A binder for this site on 1-aminocyclopropane-1-carboxylate deaminase from Burkholderia faced a mixed surface: a helix whose hydrophobic side chains lie among charged ones, bordered by loops. It had to cover the greasy patches without stranding the charges. All structures and binding effects here were computed, so however plausible, they remain predictions.

Target sequence (possibly one domain of the enzyme): MPSCDETAAARWWQPPSSPTLVCIVGDDTLPAACCGALANRLAGVPQVALLSCAEPARLHALWLDARERMPAEAAQVERALGRLSRDVRLLLWSQQPASLDWVGGVHGHQTFVVRHCPLTCDETELRRAADAALTLLRSAMRLRIDAEY

Starting minibinder, 92 residues: MRFRASDANATIFDLGDGLVVLVFDDDDFDDDDDEDVSAEFEDDDDDVSYLSFRKRAADGSIVGVTARDSNGDEIAARAKKIGPNLIAIEFQ

Co-folded model of the target and the binder:
């Protein structure tokens, strides 16, 4: 069977790297251009990664049912989140962020929510998402500065 | 905003609220030599206009931190290496 599926359950728009401390997790409730536009705005800021998750409520159900065998789509999300260090914080960017809450439990990442999710991908809404990520990033950086280890 | 260290290239990220992060290229740090870093900030929203410090070659510790506000007055700052090529600076 050809591997020509056009929809991935998990997609990196800005993949994580060693300096990454925050990962924004978007979903398909966002306007189609949002993740690409936000990734362009965040280009060159390796401290923030951007992942999108298709149909998070359905994937949540699949993940919960996968006691012995994980369906391929849920496995994509699990593997994507597995690239993140345990201290990376997830920032949910969705019109229905409750449908994404489960992703923090996959590998034990702390989760947070962008308060105002866009109905459009205008400059104001992209700035709000980026500002939420920067606020969370500042908090994570200060914890590292204050650490005694 | 970007700046150059005296012996290394660094990308500076002004995160706002008194927090700045510097990301250095891996091969810009030399174990044999300390690195002096200085930067000027020219943004009308910045409370800080100048930053300098020394990164010790032996252990990467950060010493000699000097920072000035837009009036040229000295302000308190802390700097810490928080990753292999990652230095965080908090202005107080």
């Amino acid at each position: 069977m050809p591997s020509c599926d056009e929809t991935a359950a998990a997609r990196w728009w800005q993949p994580p790297s060693s300096p990454t401390l925050v990962c924004i997790v978007g979903d398909d409730t966002l306007p189609a251009a949002c993740c690409g536009a936000l990734a362009n705005r965040l280009a060159g800021v390796p401290q923030v990664a951007l992942l999108s998750c298709a149909e998070p409520a359905r994937l949540h159900a699949l993940w919960l049912d996968a006691r012995e065998r994980m369906p391929a789509e849920a496995a994509q999300v699990e593997r994507a989140l597995g690239r993140l260090s345990r201290d990376v914080r997830l920032l949910l960017w969705s019109q229905q962020p409750a449908s994404l809450d489960w992703v923090g439990g996959v590998h034990g990442h702390q989760t947070f929510v962008v308060r105002h999710c866009p109905l459009t991908c205008d400059e104001t809404e992209l700035r709000r998402a980026a500002d939420a990520a920067l606020t969370l990033l500042r908090s994570a950086m200060r914890l590292r500065i204050d650490a005694e280890y | 905003m970007r700046f150059r260290a005296s012996d290394a290239n660094a990308t500076i990220f002004d995160l706002g609220d008194g927090l700045v992060v510097l990301v250095f290229d891996d091969d810009d740090f030399d174990d044999d030599d300390d690195e002096d870093v200085s930067a000027e900030f020219e943004d009308d929203d910045d409370d800080v206009s100048y930053l300098s410090f020394r990164k010790r070659a032996a252990d990467g510790s950060i010493v000699g931190v000097t920072a000035r506000d837009s009036n040229g007055d000295e302000i308190a700052a802390r700097a810490k290496k928080i990753g292999p090529n990652l230095i965080a600076i908090e202005f107080q």

Each variant was made from the best design so far, the parent, and compared with it. Mutations always refer to the binder, and the residues they touched belong to the target.

The first variant was L19I+K80R. Binder L19 lay against target R138 and M141, while K80 touched I145 and hydrogen-bonded to the backbone of R144 and A147. Predicted affinity was lower. The pose shifted, with I19 moving to I145 and R80 contacting I145 and E148. Binder L15 lost its backbone hydrogen bond to R138, suggesting a poorer fit along the helix.

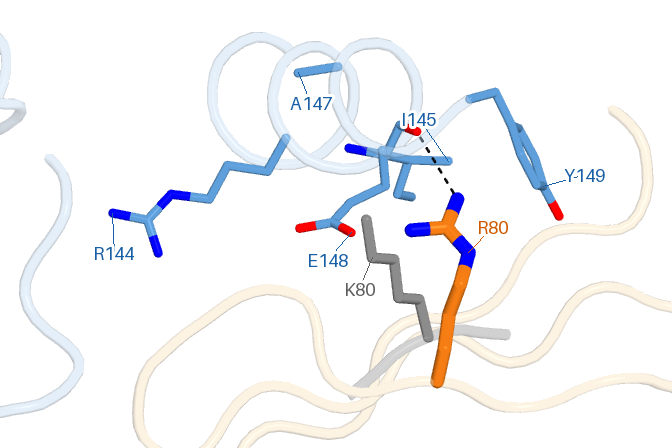
K80R near target R144, I145, A147 and E148, with the old side chain gray, the new one orange and target residues blue. In every panel, a dashed line is a polar contact in that particular model; the text counts only contacts that most of the models share.

L15I+L19I+V23I changed binder L15, which covered target L137 and M141, along with L19 and V23, which grazed Q47. The variant had lower predicted affinity. No reliable pose emerged, leaving the cause unclear, though isoleucine branches closer to the backbone than leucine and may have fitted poorly.

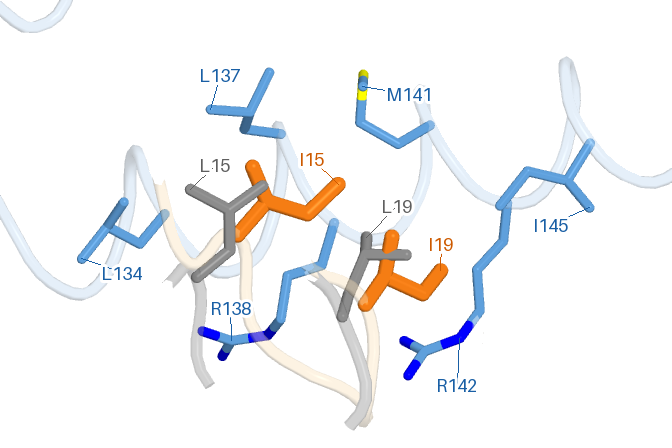
L15I+L19I laid onto the parent's pose, near target L137, R138 and M141.

In F13Q+L15M+E90D, F13 had rested on target P46 and Q47, L15 on L137 and M141, and E90 had paired with R142. Predicted affinity rose, making this the parent. Q13 hydrogen-bonded to Q47 and the G44 backbone, while M15 and D90 preserved their predecessors' main contacts. An amide plausibly suited this polar loop better than a ring, although no mutation was isolated.

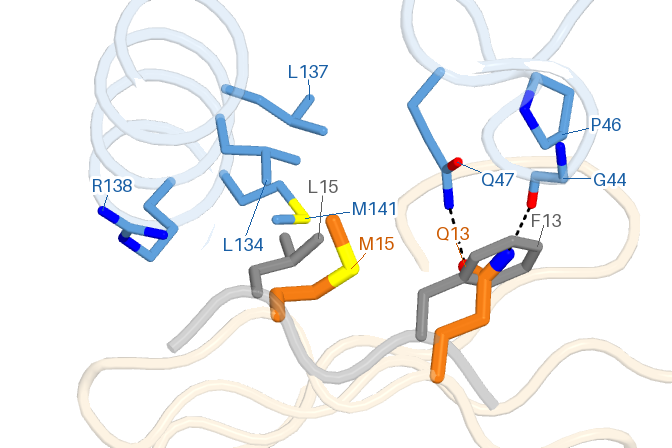
F13Q+L15M with target G44, P46, Q47, L137 and M141.

Next came K80A+G83A. Binder K80 now touched target R144 and I145 and formed a salt bridge with E148; G83 had no steady contact. Predicted affinity was higher, and both mutations were carried forward. A80 sat against I145 and E148, and A83 reached target P19. Close methyl contacts may have outweighed the lost salt bridge.

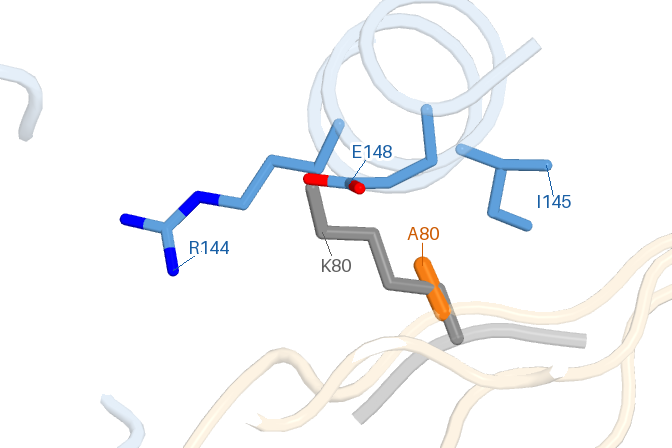
K80A beside target R144, I145 and E148.

A79W+L86I altered A79, whose backbone hydrogen-bonded to target Y149, and L86, which lay on target P19. The result was lower predicted affinity. Both interactions survived, so the contacts did not explain the decline.

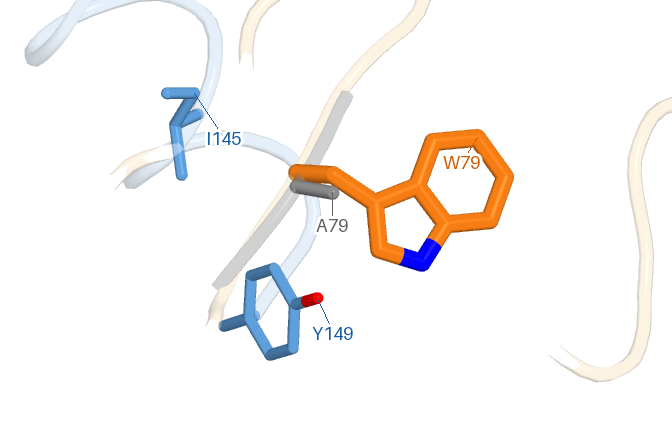
A79W near target I145 and Y149.

V21L+A88T enlarged binder V21, on target M141, and A88, then on I145. Predicted affinity fell. Binder L21 added Q47 and T88 stayed on I145, but binder I82 lost M141. The extra bulk may have disturbed neighboring packing.

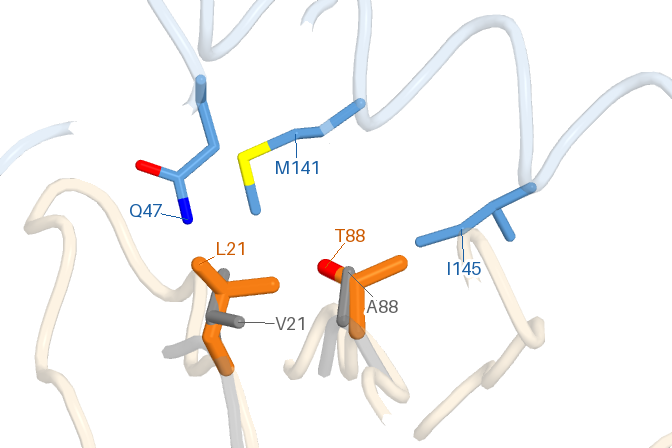
V21L+A88T with target Q47, M141 and I145.

G16D+A80Y replaced a glycine that skimmed target R138 and the alanine against I145 and E148. Predicted affinity was much lower. D16 formed no salt bridge, and although Y80 reached R144, binder I82 lost its backbone hydrogen bond to that residue. The ring may have held the strand away from the helix.

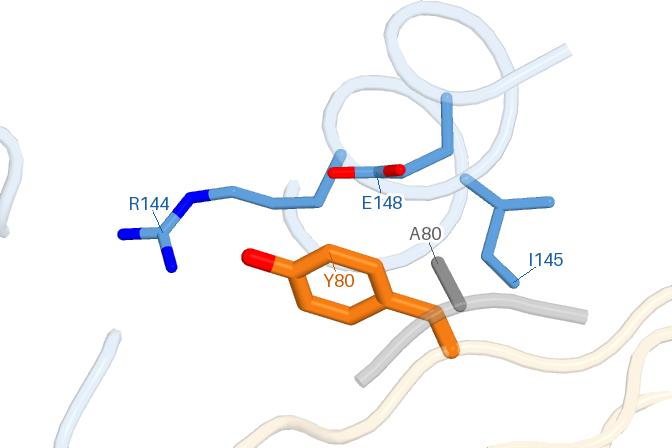
A80Y against target R144, I145 and E148.

A80V+A88Y replaced the two alanines touching target I145, of which A80 also met E148. Predicted affinity was essentially unchanged, and the parent stayed. V80 added Y149, and Y88 spread across target L21, M141, R144 and I145. Binder I82 lost M141 and its hydrogen bond to R144, so gains and losses perhaps canceled.

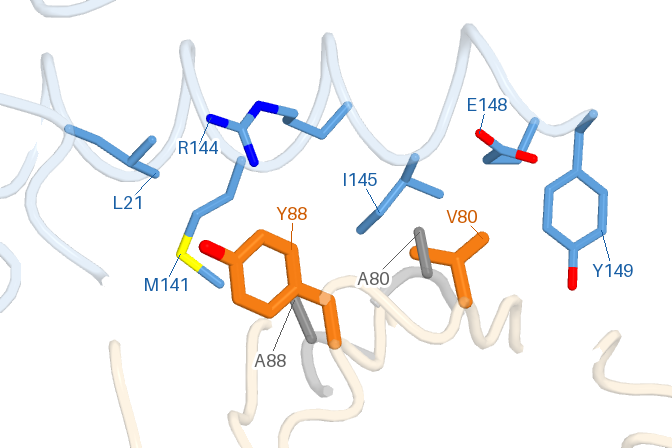
A80V+A88Y among target L21, M141, R144, I145 and Y149.

In I82V+L86N, I82 had packed against target M141 and R144, with a backbone hydrogen bond to the latter, and L86 against target P19. This pair gave higher predicted affinity and became the parent. V82 retained those interactions, N86 hydrogen-bonded to Q47, and binder P84 regained a contact with S18. A second amide partner for Q47 may have helped, as may the smaller valine.

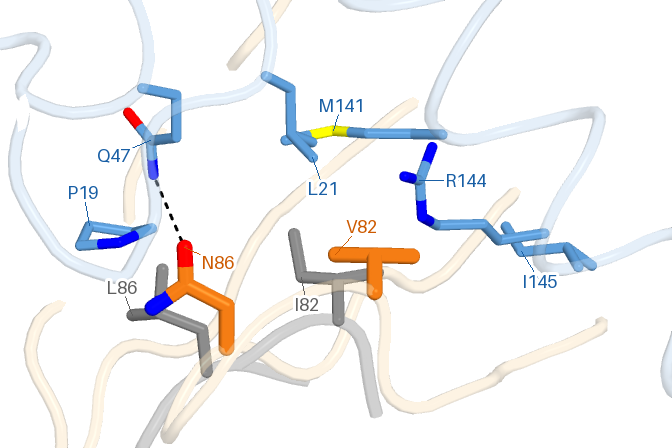
I82V+L86N with target P19, Q47, M141 and R144.

G16P+V82A changed the glycine near target R138 and the valine on M141 and R144. Predicted affinity dropped sharply. P16 reached L134 and hydrogen-bonded to R138, but A82 no longer packed against R144. Binder M15 lost its hydrogen bond to R138, and D17 both its hydrogen bond and salt bridge to R142. Proline's restricted backbone may have distorted this stretch.

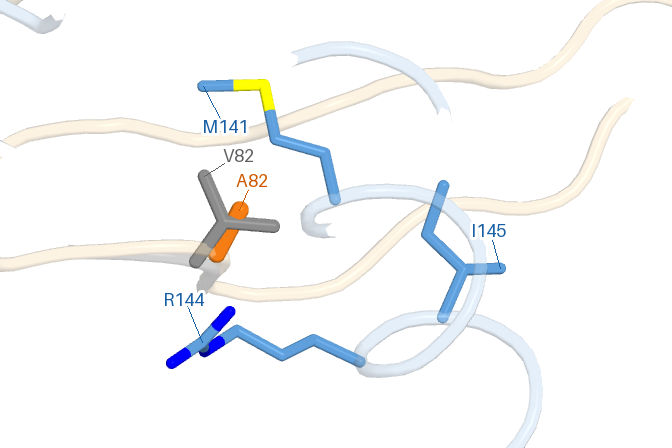
V82A near target M141, R144 and I145.

L19S+A83N put polar groups in place of binder L19, on target R138 and M141, and A83, on target P19. Predicted affinity was far lower. N83 hydrogen-bonded to the backbone of target S18 and P19, but S19 made no steady contact and binder D17 lost its hydrogen bond to R142. The new bonds apparently could not offset losing hydrophobic cover on the helix.

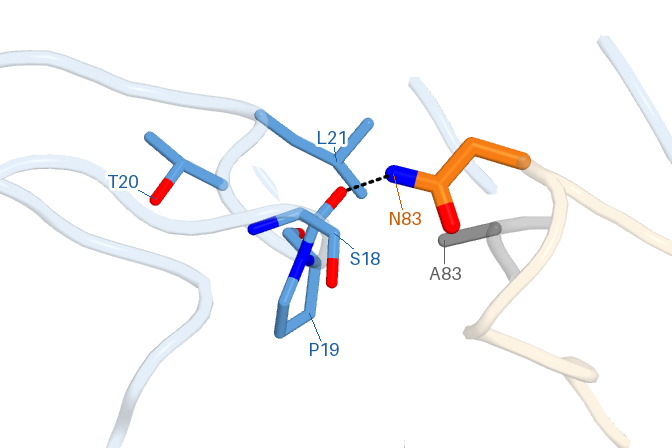
A83N beside target S18, P19 and L21.

D17K+A79S changed D17, which touched target R138 and paired with R142, and A79, bonded through its backbone to Y149. Predicted affinity decreased. Both positions kept their backbone hydrogen bonds, but the salt bridge disappeared. A lysine beside two arginines was probably unfavorable.

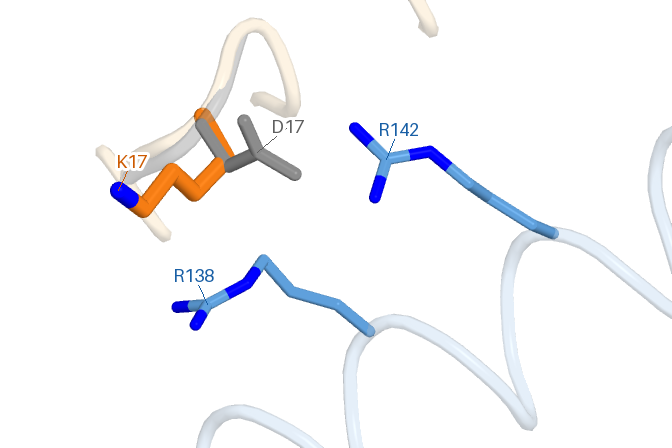
D17K near target R138 and R142.

V21T+A80Y+N86V altered binder V21 on target M141, A80 on I145 and E148, and N86, the partner of Q47. A large fall in predicted affinity followed. T21 scarcely reached M141, and V86 traded the hydrogen bond for contact with target P19. Y80 again reached R144 while binder position 82 lost its hydrogen bond there, reinforcing the suspicion of crowding.

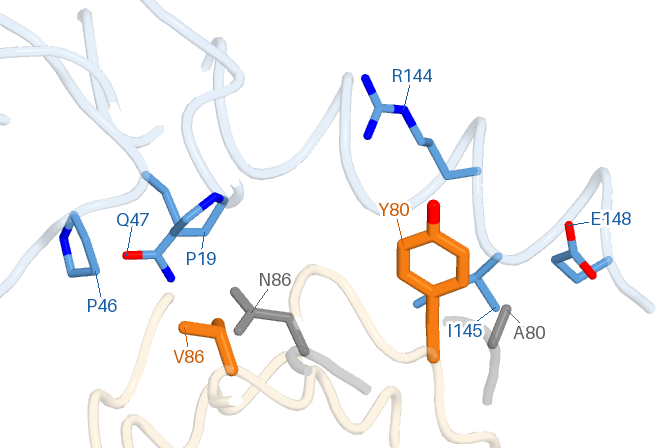
A80Y+N86V with target P19, Q47, R144, I145 and E148.

A8P+D27P replaced two loop residues without steady target contacts. Predicted affinity stayed about level, and the parent was retained. Neither proline engaged the target, consistent with tolerant positions outside the interface.

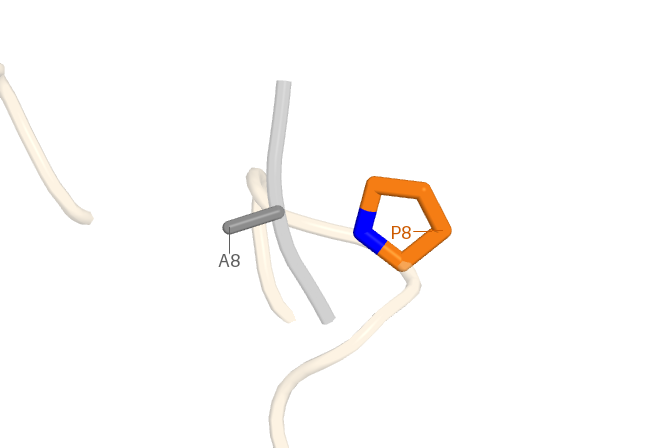
A8P, with the parent laid onto the new pose and no target residue close enough to draw.

In Q13L+R78E+A79L, Q13 had hydrogen-bonded to target G44 and Q47, R78 had touched I145 and Y149 and paired with D146, and A79 had bonded to Y149. Predicted affinity was much lower. L79 kept that backbone bond, but L13 could not replace the amide's bonds, and E78 set a negative charge beside D146. Lost bonds and repulsion probably both contributed.

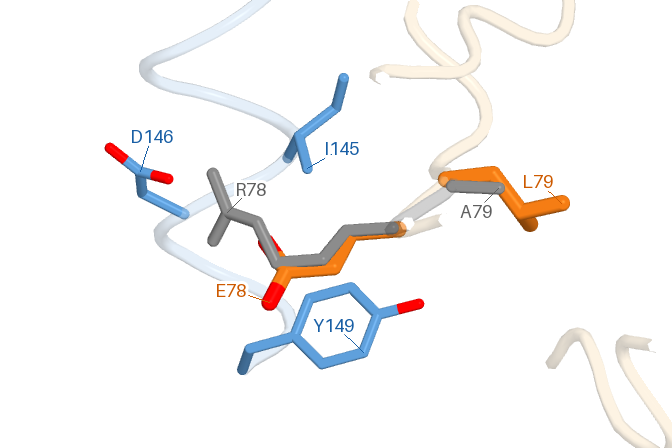
R78E+A79L near target I145, D146 and Y149.

G16Q+A80S+A83P changed G16 near target R138, A80 on I145 and E148, and A83 on target P19. Predicted affinity declined steeply. Q16 gained nothing, S80 lost E148, and P83 moved to R144. Binder V82 and N86 lost their hydrogen bonds to R144 and Q47, perhaps because proline deformed the strand.

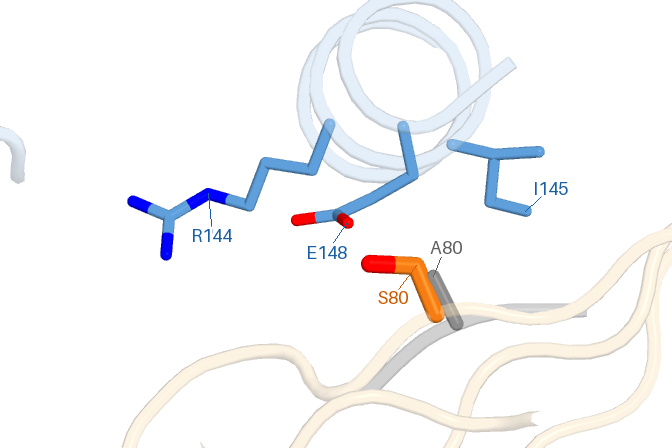
A80S beside target R144, I145 and E148.

L19F+R78K replaced the leucine on target R138 and M141 and the arginine paired with D146. Predicted affinity was lower. K78 kept its packing but formed no salt bridge. F19 extended to R142, possibly displacing binder D17, which lost its bonds to that arginine.

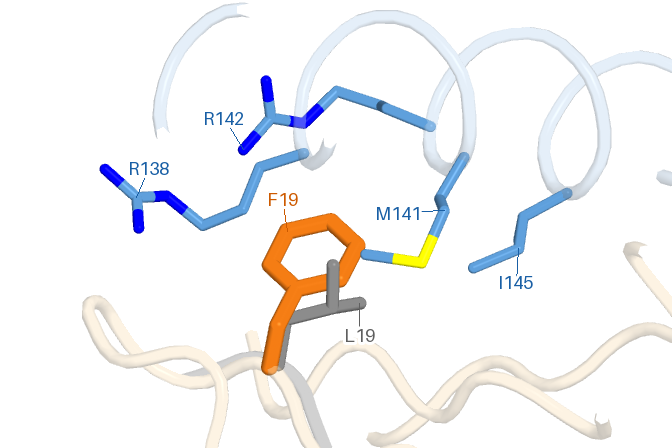
L19F against target R138, M141 and R142.

D25K+F29S+P84I changed three loop residues, of which only P84 steadily touched the target, at S18. Predicted affinity was far lower. With no dependable pose, contacts offered no explanation; losing the proline might have loosened its loop.

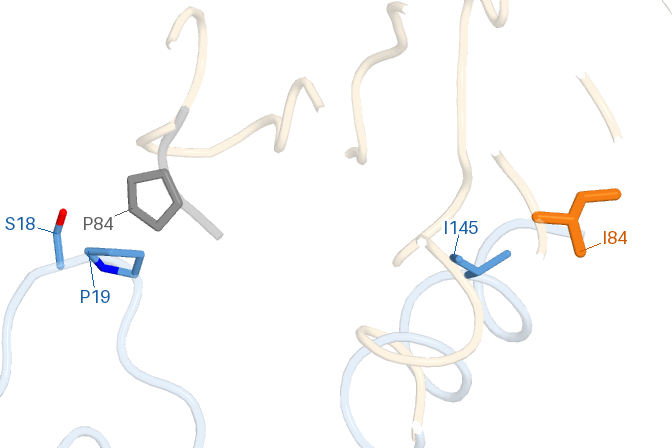
P84I laid onto the parent's pose, near target S18, P19 and I145.

The best design carried F13Q+L15M+K80A+I82V+G83A+L86N+E90D. It had a confidently modeled interface and much higher predicted affinity than the start.

Final sequence: MRFRASDANATIQDMGDGLVVLVFDDDDFDDDDDEDVSAEFEDDDDDVSYLSFRKRAADGSIVGVTARDSNGDEIAARAAKVAPNNIAIDFQ

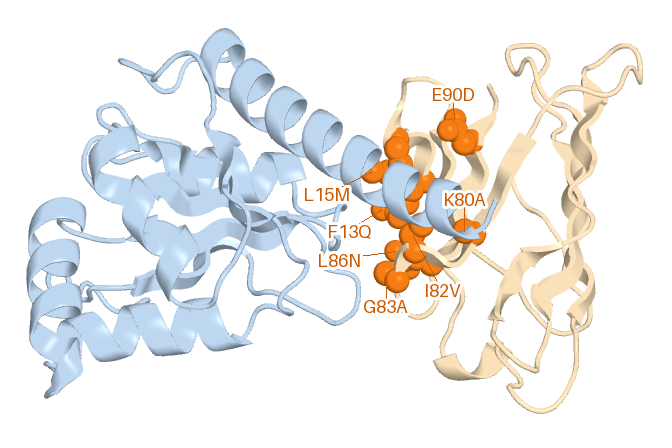
The final complex, with the target pale blue, the binder pale orange and side chains differing from the start as orange spheres.

The predictions favored hydrophobic cover along the target helix: binder M15 on L137 and R138, and binder L19, V21, V82 and A88 around M141. A small nonpolar residue suited binder position 80, against I145. Around this patch they favored complementary charges, with binder D17 and D90 facing R142 and R78 facing D146. At the target loops, they favored amides at binder positions 13 and 86 for Q47, with binder A83 and P84 against target P19 and S18.

Because mutations came in groups, individual preferences remained inferences. The predictions argued against replacing binder G16 or L19, placing tyrosine at 80, or reversing the charges at 17 and 78. Extra contacts brought no predicted gain when they came at the expense of the backbone hydrogen bonds from binder positions 17 and 82 to target R142 and R144.